User: The target is bacterial PRTRC system protein C.

Target sequence: MARIFVYDGREHPDPDPSLSVEEVKATFANFFPEVATAEVRTTQRGEDTIHEFVRRVGTKGQGG

Starting antibody Fv, numbered sequentially along each chain: VH: QVQLVQSGAEVKKPGSSVKVSCKASGGTFKSYNYHWVRQAPGQGLEWMGIIVPALDMEYYNQRFKGRVTITADESTSTAYMELSSLRSEDTAVYYCARGPFVYRPIAHAVVWGQGTLVTVSS VL: DIVMTQTPLSLSVTPGQPASISCRSSQSLVDILGVTLLHWYLQKPGQSPQLLIYEASNRASGVPDRFSGSGSGTDFTLKISRVEAEDVGVYYCMQSLQGPYTFGQGTKLEIK

Folding the sequences together gives this model.
């Protein structure tokens, strides 16, 4: 029943259950700018929901 | 309601370390982020780093090249900043400050401690 | 690091007159959710800094409405509609978009 956030192989607790996953992602992007364009991979682990921010390696902005 | 009370002034020799405490009274410790900011005499404000207890995360200004360590003790509602390998240019007032969690304004946000003077002299 | 540039670095104002302080950032301060992460602080003589304006334009609790913030992207302004004696001190803009967080150089406000 808990959310766990993962970036760069580290698990972080849910900082506030009222925040959307995108709001948490924005917090990570504050410290790790590459997270701003990261994909969110969501899986289940028992009762817990895992939200992983996956870095898009080699991606550069395309026009648009 | 929430106050940040810092440890007292310190006089240190070059090459030593200092650890400044910042005790938060009232409120839920994990609801806030804790920043450390310093101000050398006659100078502006310099951000040193942050601890985000709710995320179990720390972030440091790279200007300190790993000399700064920020920790927290939830059981005592206290944040700490340790600065190692002290130099005379580290003489400053060191402030802790409580900020809201980044995307959620919280009433009484951004409370500052009274500051701790650290003097580094040989 | 995001560079924050304040102008002027010092100003002297007759009581009751307006004051305006500019802050410019080296890159946009708008985050992925559209929030502008620019804040203004006042440090009165001998005191710790105190928050005046958060997210460009919101007054912090207890801050008089003669203080207002505006701007977007990279250009920001703090205005005091009528300066009072208790407004003396050093004003700092600060960005919290991206660590390390950075302050402007400060603007010293004095009463003439």
């Amino acid at each position: 029943m808990a959310r766990i956030f993962v970036y760069d192989g580290r698990e972080h607790p849910d900082p506030d259950p009222s925040l959307s996953v995108e709001e948490v992602k924005a917090t990570f992007a504050n410290f790790f700018p590459e997270v701003a364009t990261a994909e969110v991979r969501t899986t289940q682990r028992g009762e817990d929901t895992i939200h992983e921010f996956v870095r898009r390696v080699g991606t550069k902005g395309q026009g648009g | 309601q929430v106050q940040l009370v810092q440890s007292g002034a310190e006089v240190k020799k070059p090459g030593s370390s200092v650890k400044v405490s910042c005790k938060a009274s009232g409120g839920t410790f994990k609801s806030y982020n804790y920043h450390w900011v310093r101000q050398a005499p006659g100078q502006g404000l310099e951000w040193m780093g942050i601890i985000v207890p709710a995320l179990d995360m720390e972030y440091y200004n790279q200007r300190f090249k790993g000399r700064v360590t920020i920790t927290a003790d939830e059981s005592t509602s206290t944040a700490y900043m340790e600065l190692s390998s002290l130099r005379s240019e580290d003489t400053a007032v060191y402030y802790c400050a409580r900020g809201p969690f980044v995307y959620r304004p919280i009433a009484h946000a951004v409370v500052w401690g009274q500051g701790t003077l650290v003097t580094v002299s040989s | 690091d995001i560079v924050m540039t304040q102008t002027p670095l010092s100003l002297s104002v007759t009581p009751g007159q307006p004051a305006s302080i500019s802050c410019r950032s080296s890159q946009s301060l708008v985050d992925i959710l559209g929030v502008t992460l620019l804040h203004w602080y006042l440090q009165k003589p001998g005191q710790s800094p105190q928050l005046l304006i958060y997210e460009a334009s919101n007054r912090a609790s207890g801050v008089p409405d003669r203080f207002s913030g505006s701007g977007s992207g990279t250009d920001f302004t703090l205005k005091i509609s009528r300066v009072e004696a208790e407004d003396v001190g050093v004003y700092y803009c600060m960005q919290s978009l991206q660590g390390p967080y950075t302050f402007g150089q400060g603007t010293k406000l004095e009463i003439k």

Expert: All structures and binding effects here are computed predictions, not measurements.

User: The first design changes heavy-chain Tyr59 to Thr and Tyr103 to Phe, and light-chain Tyr101 to Leu. These tyrosines touch target Phe31, Ala26/Thr27 and Asn30/Phe31, respectively. Is that neutral for binding?

Expert: No, it is predicted to be very detrimental. Heavy-chain Thr59 still meets target Phe31, and heavy-chain Phe103 trades a hydrogen bond with target Ala26 for one with Thr27. Light-chain Leu101 loses target Asn30 and Phe31, a plausible part of the cost.

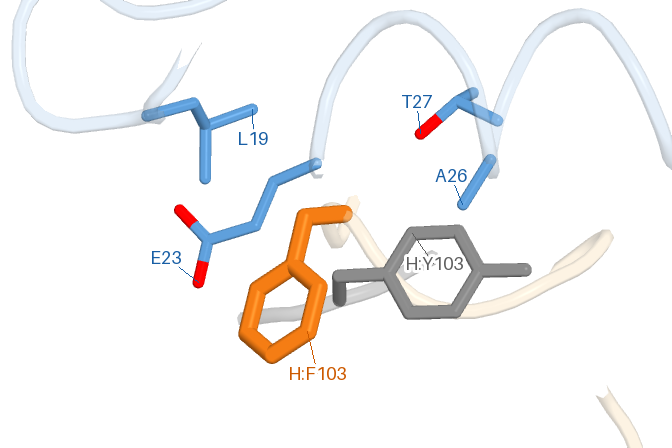
Heavy-chain Tyr103 to Phe near target Leu19, Glu23, Ala26 and Thr27, with the old side chain gray, the new orange and the target blue. Throughout, dashed lines are the polar contacts of just the one model drawn; the text goes by what most predictions agree on, which may be fewer bonds.

User: Heavy-chain Leu55 touches target His12, Pro15 and Phe28; light-chain Gly99 and Tyr101 hydrogen-bond to target Asn30. Does changing Leu55 to Val, Gly99 to Tyr and Tyr101 to Arg cost anything?

Expert: Yes, predicted binding falls sharply. No reliable pose emerges, so contacts cannot explain the loss.

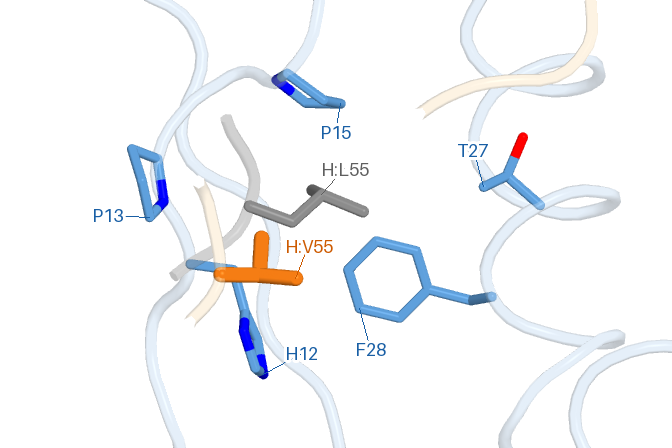
Heavy-chain Leu55 to Val near target His12, Pro15 and Phe28.

User: Next come heavy-chain Ala54 to Arg and Phe101 to Gln, with light-chain Tyr101 to Phe. The originals touch target Pro15, Pro15/Leu19/Thr27 and Asn30/Phe31, respectively. Should I worry?

Expert: No, modelled binding stays about the same. Heavy-chain Arg54 keeps target Pro15, while heavy-chain Gln101 has no lasting contact. Light-chain Phe101 retains the packing without the hydrogen bond, suggesting the ring matters more than the hydroxyl.

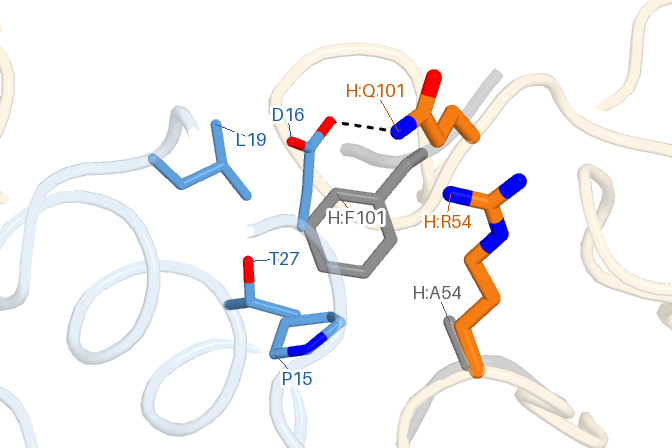
Heavy-chain Ala54 to Arg and Phe101 to Gln near target Pro15, Leu19 and Thr27.

User: Heavy-chain Ala54 touches target Pro15, heavy-chain Asp56 touches target Pro13, and heavy-chain Ala109 has no stable contact. Briefly: Ala54 to Lys, Asp56 to Glu, Ala109 to Met, and binding?

Expert: They improve predicted binding, and this design becomes the parent. Lys54 and Glu56 keep those proline contacts, Glu56 adds a backbone hydrogen bond to target Arg10, and Met109 stays uninvolved. The added bond may help, although heavy-chain Arg104 loses its salt bridge to target Asp16.

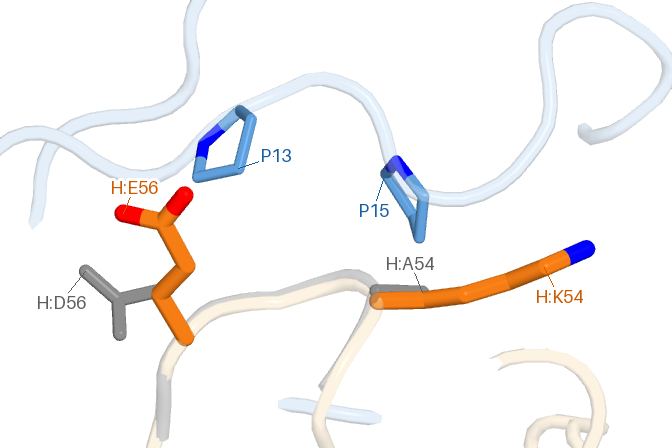
Heavy-chain Asp56 to Glu and Ala54 to Lys near target Pro13 and Pro15.

User: Summarise the consequence of heavy-chain Pro105 to Ser with light-chain Leu97 to Ile and Tyr101 to Phe. The proline has no consistent contact; the others hydrogen-bond to target Asn30.

Expert: Essentially unaltered binding is predicted, so the parent stays. Ser105 remains uninvolved, Ile97 keeps the backbone bond, and Phe101 rests against target Asn30 and Phe31. The hydroxyl again seems dispensable.

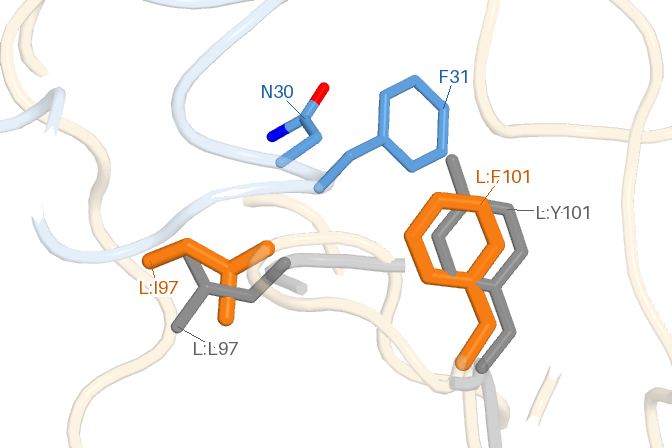
Light-chain Tyr101 to Phe and Leu97 to Ile near target Asn30 and Phe31.

User: Heavy-chain Val52 and Tyr59 touch target Phe31, and light-chain Gly99 bonds backbone to backbone with target Asn30. With Val52 to Met, Tyr59 to Met and Gly99 to Gln, is binding tighter or looser than the parent's?

Expert: Much looser, in the prediction. Both methionines reach target Phe31 and Gln99 bonds to its backbone, but light-chain residues 96, 97 and 99 lose their backbone bonds to target Asn30. A large side chain replacing glycine may distort this loop.

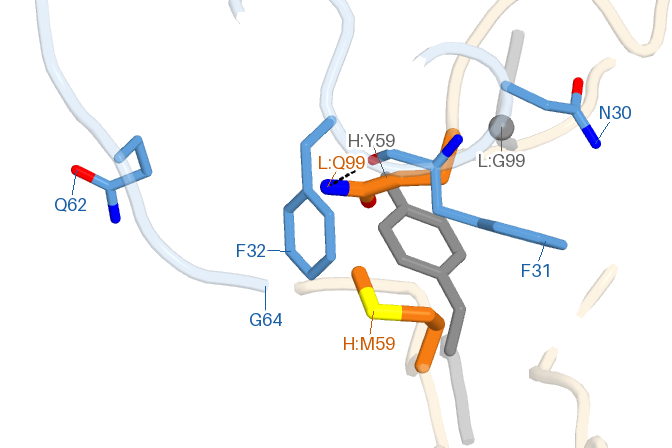
Heavy-chain Tyr59 to Met and light-chain Gly99 to Gln near target Asn30, Phe31 and Phe32.

User: Are heavy-chain Pro53 to Leu and Pro105 to Ser, plus light-chain Leu97 to Ile, neutral? Only Leu97 has a steady contact, its backbone bond to target Asn30.

Expert: Yes, they are predicted to be about neutral. Neither heavy-chain replacement engages the target, which may explain the tolerance, though Ile97 now only grazes target Ala29 and Asn30.

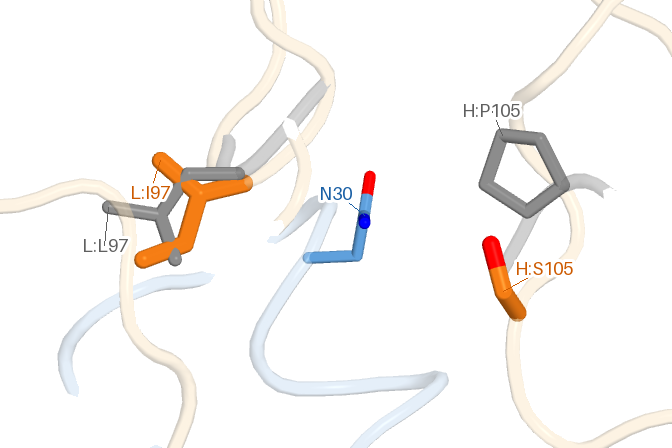
Light-chain Leu97 to Ile and heavy-chain Pro105 to Ser, with target Asn30.

User: Heavy-chain Ala107 has no stable contact, light-chain Ile32 touches target Ala26, and light-chain Leu97 bonds to target Asn30. Do Ala107 to Phe, Ile32 to Phe and Leu97 to Ile cost any binding?

Expert: No, the design gains predicted binding and becomes the parent. Phe107 reaches Thr27, Asn30 and Phe31 on the target helix, while Phe32 and Ile97 preserve the earlier contacts. The ring at 107 probably fills space that alanine leaves empty, though its effect is not isolated.

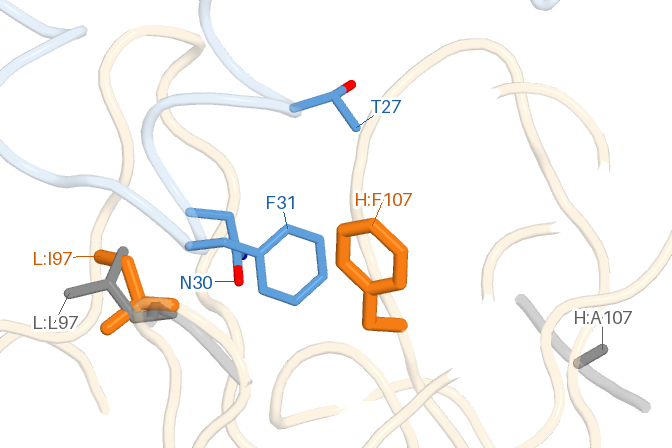
Heavy-chain Ala107 to Phe and light-chain Leu97 to Ile near target Thr27, Asn30 and Phe31, with the old binder overlaid on the new pose.

User: Should I worry about reverting heavy-chain Glu56 to Asp and Phe107 to Ala, and light-chain Phe32 to Ile? They currently contact target Arg10/Pro13, Thr27/Asn30/Phe31 and Ala26, respectively.

Expert: Yes, binding is predicted to worsen. Asp56 adds a salt bridge to target Arg10 and Ile32 still meets target Ala26, but Ala107 loses the helix. That lost packing seems to outweigh the new charge pair.

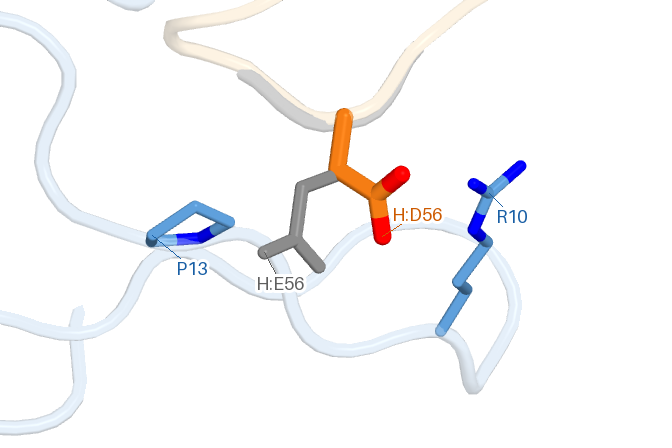
Heavy-chain Glu56 to Asp near target Arg10 and Pro13.

User: Heavy-chain Pro105 now touches target Thr27, heavy-chain Phe107 lies against the target helix, and light-chain Tyr101 bonds to target Asn30. Briefly: Pro105 to Ser, Phe107 to Leu and Tyr101 to Phe?

Expert: They impair predicted binding. Ser105 loses contact, Leu107 reaches only target Asn30, and light-chain Phe101 meets target Phe31 instead. Since the other two mutations are tolerated in an earlier design, leucine's smaller surface is the likeliest cause.

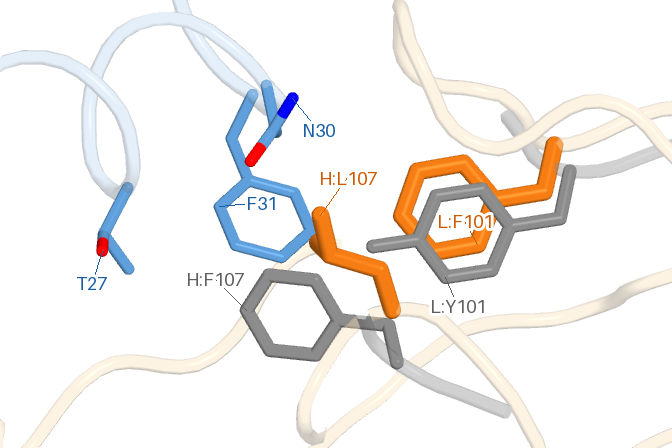
Heavy-chain Phe107 to Leu and light-chain Tyr101 to Phe near target Thr27, Asn30 and Phe31.

User: Summarise heavy-chain Leu55 to Asn and Tyr59 to Lys with light-chain Ser96 to Tyr. The originals contact target His12/Pro15/Thr27/Phe28, Phe31 and Asn30, respectively.

Expert: Greatly reduced binding is predicted, with no dependable pose to inspect. Polar side chains may suit these largely nonpolar patches poorly, but that is inference from chemistry alone.

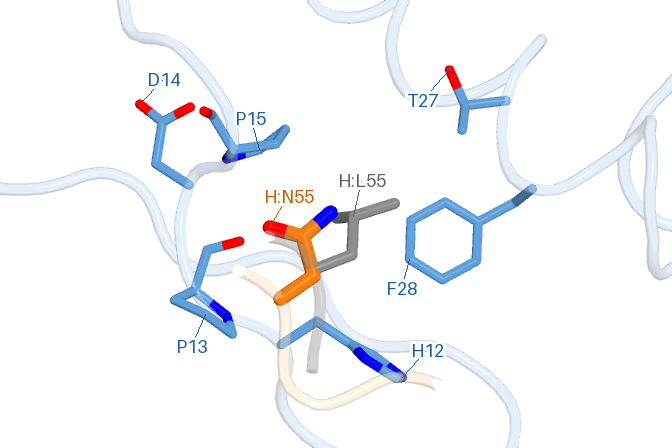
Heavy-chain Leu55 to Asn, overlaid on the parent's pose, near target His12, Pro15 and Phe28.

User: Heavy-chain Pro105 touches target Thr27; light-chain Ile97 and Gly99 make backbone bonds to target Asn30. With Pro105 to Ser, Ile97 to Leu and Gly99 to Ala, is binding tighter or looser?

Expert: Neither; it is expected to bind about as well as the parent. Ser105 loses its contact, both backbone bonds survive, and Ala99 touches target Phe31. A methyl group apparently fits without disturbing the loop.

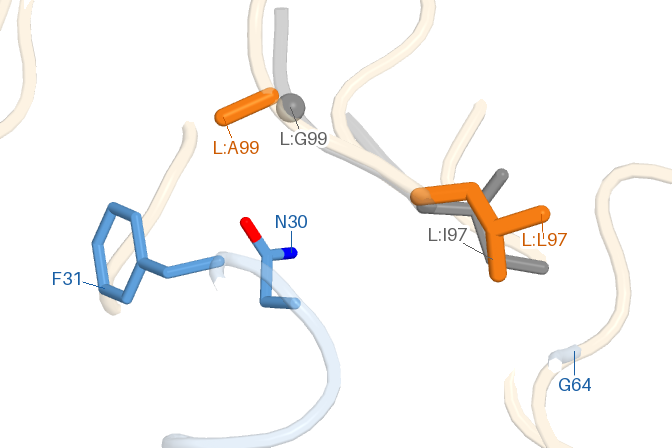
Light-chain Gly99 to Ala and Ile97 to Leu near target Asn30 and Phe31.

User: Are heavy-chain Lys54 to Leu and Tyr59 to Ile, plus light-chain Gln98 to Ile, neutral? The originals touch target Pro15, Phe31 and Pro33, respectively.

Expert: No, the prediction is strongly detrimental. All three keep their partners, and Ile59 adds target Phe32, so contacts do not explain it. Losing Tyr59 is a suspect, because it recurs in designs that fare badly.

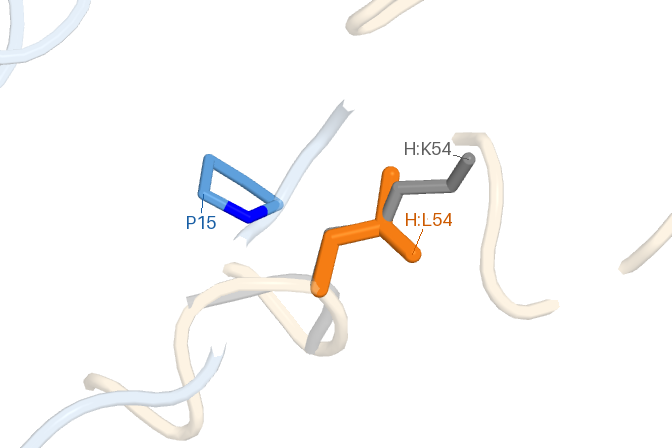
Heavy-chain Lys54 to Leu near target Pro15.

User: Do heavy-chain Leu55 to Arg and light-chain Phe32 to His and Gln98 to His cost anything? The originals meet target His12/Pro15/Thr27/Phe28, Ala26 and Pro33, respectively.

Expert: Yes, much predicted binding is lost, and the binder's placement becomes uncertain. Valine, asparagine and arginine at heavy-chain 55 all accompany this result, hinting that both leucine's shape and its hydrophobicity matter.

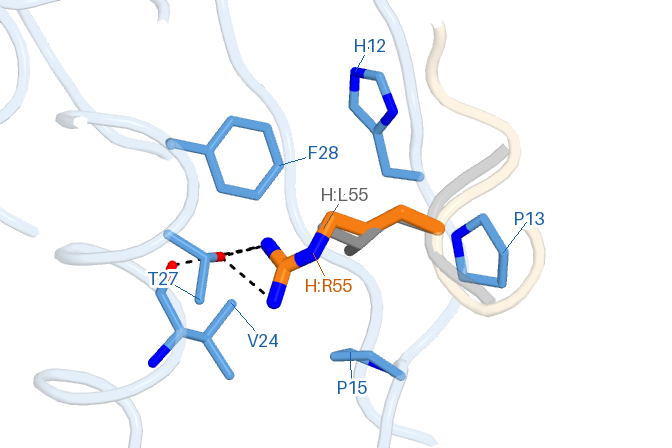
Heavy-chain Leu55 to Arg near target His12, Pro15, Thr27 and Phe28.

User: Heavy-chain Tyr59 touches target Phe31, while light-chain Gly99 and Tyr101 bond to target Asn30. Should Tyr59 to Asn, Gly99 to Arg and Tyr101 to Arg worry me?

Expert: Yes, binding is predicted to worsen greatly. Asn59 keeps its partner, but the pose shifts and the arginines merely brush target Phe32 and Asn30. Long, charged side chains probably cannot reproduce the loop's close fit.

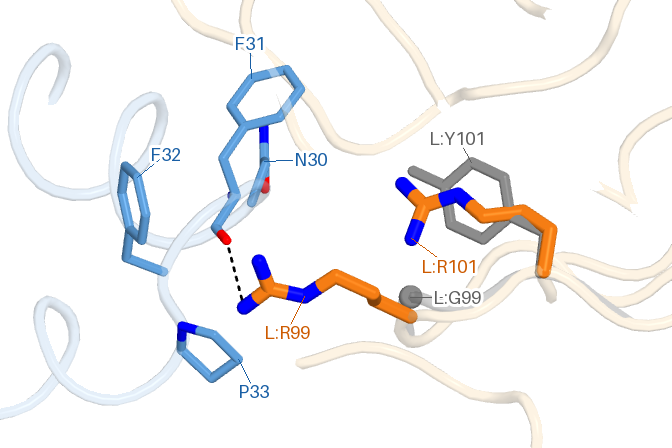
Light-chain Tyr101 to Arg and Gly99 to Arg near target Asn30, Phe31 and Phe32, with the old binder overlaid on the new pose.

User: Heavy-chain Lys54 touches target Pro15, heavy-chain Val102 has no lasting contact, and light-chain Tyr101 bonds to target Asn30. Briefly: Lys54 to Ala, Val102 to Thr and Tyr101 to Phe?

Expert: They impair modelled binding. Ala54 keeps its partner, Thr102 stays uninvolved, and light-chain Phe101 trades target Asn30 for Phe31. Heavy-chain Pro105 also loses target Thr27. These losses or the shorter side chain at 54 could contribute.

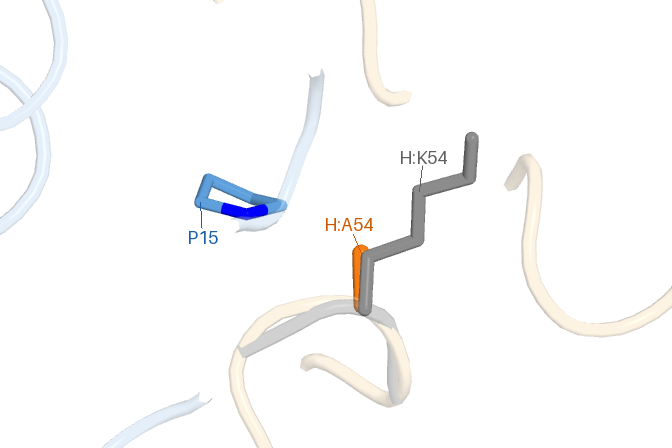
Heavy-chain Lys54 to Ala near target Pro15.

User: Summarise heavy-chain Met57 to Tyr, Tyr103 to Phe and Phe107 to Leu. Met57 nestles among target His12, Phe28, Phe31 and Phe32; Tyr103 grazes target Leu19 and Glu23; Phe107 covers target Thr27, Asn30 and Phe31.

Expert: Sharply reduced binding is predicted, without a trustworthy pose. A rigid tyrosine may not fit where flexible methionine does, compounding the suspected cost of Leu107.

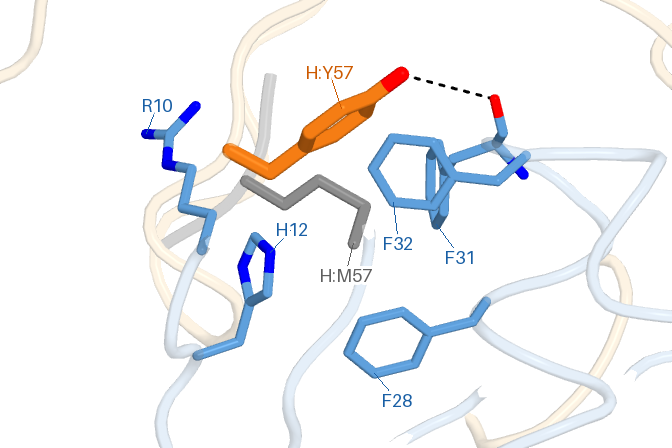
Heavy-chain Met57 to Tyr near target His12, Phe28, Phe31 and Phe32.

User: Take heavy-chain Lys54 to Tyr with light-chain Phe32 to Leu and Gln98 to Leu. The originals touch target Pro15, Ala26 and Pro33, respectively. Tighter or looser than the parent?

Expert: Looser, by prediction. Each replacement keeps its partner, but heavy-chain Phe101 loses target Pro15 and Leu19, and heavy-chain Leu55 loses target Thr27. The mutations may unsettle neighbouring packing.

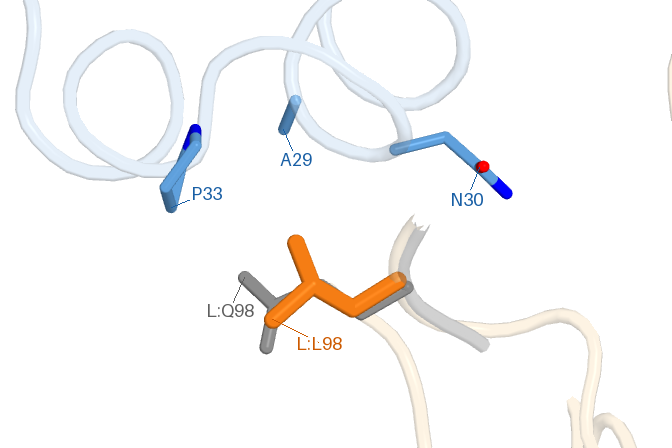
Light-chain Gln98 to Leu near target Ala29, Asn30 and Pro33.

User: Which design is best overall?

Expert: The current parent, whose predicted binding is far better than the starting design's. It carries heavy-chain Ala54 to Lys, Asp56 to Glu, Ala107 to Phe and Ala109 to Met, with light-chain Ile32 to Phe and Leu97 to Ile.

Its sequence: VH: QVQLVQSGAEVKKPGSSVKVSCKASGGTFKSYNYHWVRQAPGQGLEWMGIIVPKLEMEYYNQRFKGRVTITADESTSTAYMELSSLRSEDTAVYYCARGPFVYRPIFHMVVWGQGTLVTVSS VL: DIVMTQTPLSLSVTPGQPASISCRSSQSLVDFLGVTLLHWYLQKPGQSPQLLIYEASNRASGVPDRFSGSGSGTDFTLKISRVEAEDVGVYYCMQSIQGPYTFGQGTKLEIK

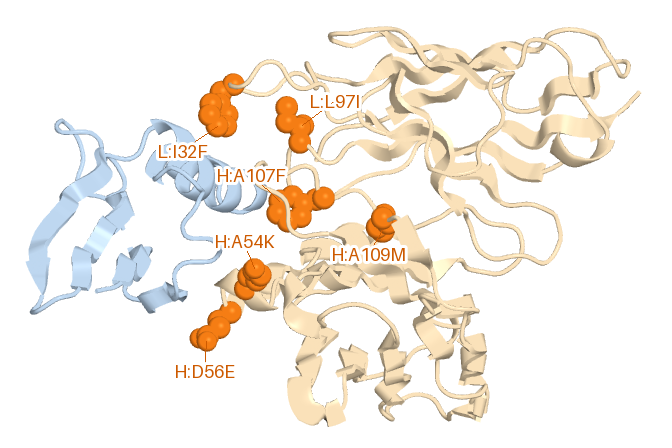
The final complex, with the target pale blue, the binder pale orange and side chains that differ from the start as orange spheres.

User: What does this target want from a binder?

Expert: The predictions favor nonpolar cover for target Pro15, Thr27, Phe28 and Phe31. On the heavy chain, that means leucine at 55, flexible methionine at 57, tyrosine at 59 and phenylalanine at 107, with Lys54 and Glu56 alongside. They also favor a light-chain loop whose backbone at 96, 97 and 99 hydrogen-bonds to target Asn30, with leucine or isoleucine at 97, glycine or alanine at 99, and an aromatic ring at 101, most safely tyrosine.

Because the mutations come in groups, each preference is an inference. The predictions argue against replacing heavy-chain Leu55 or Tyr59, shrinking heavy-chain Phe107, putting bulk at light-chain 99, or removing the ring at light-chain 101.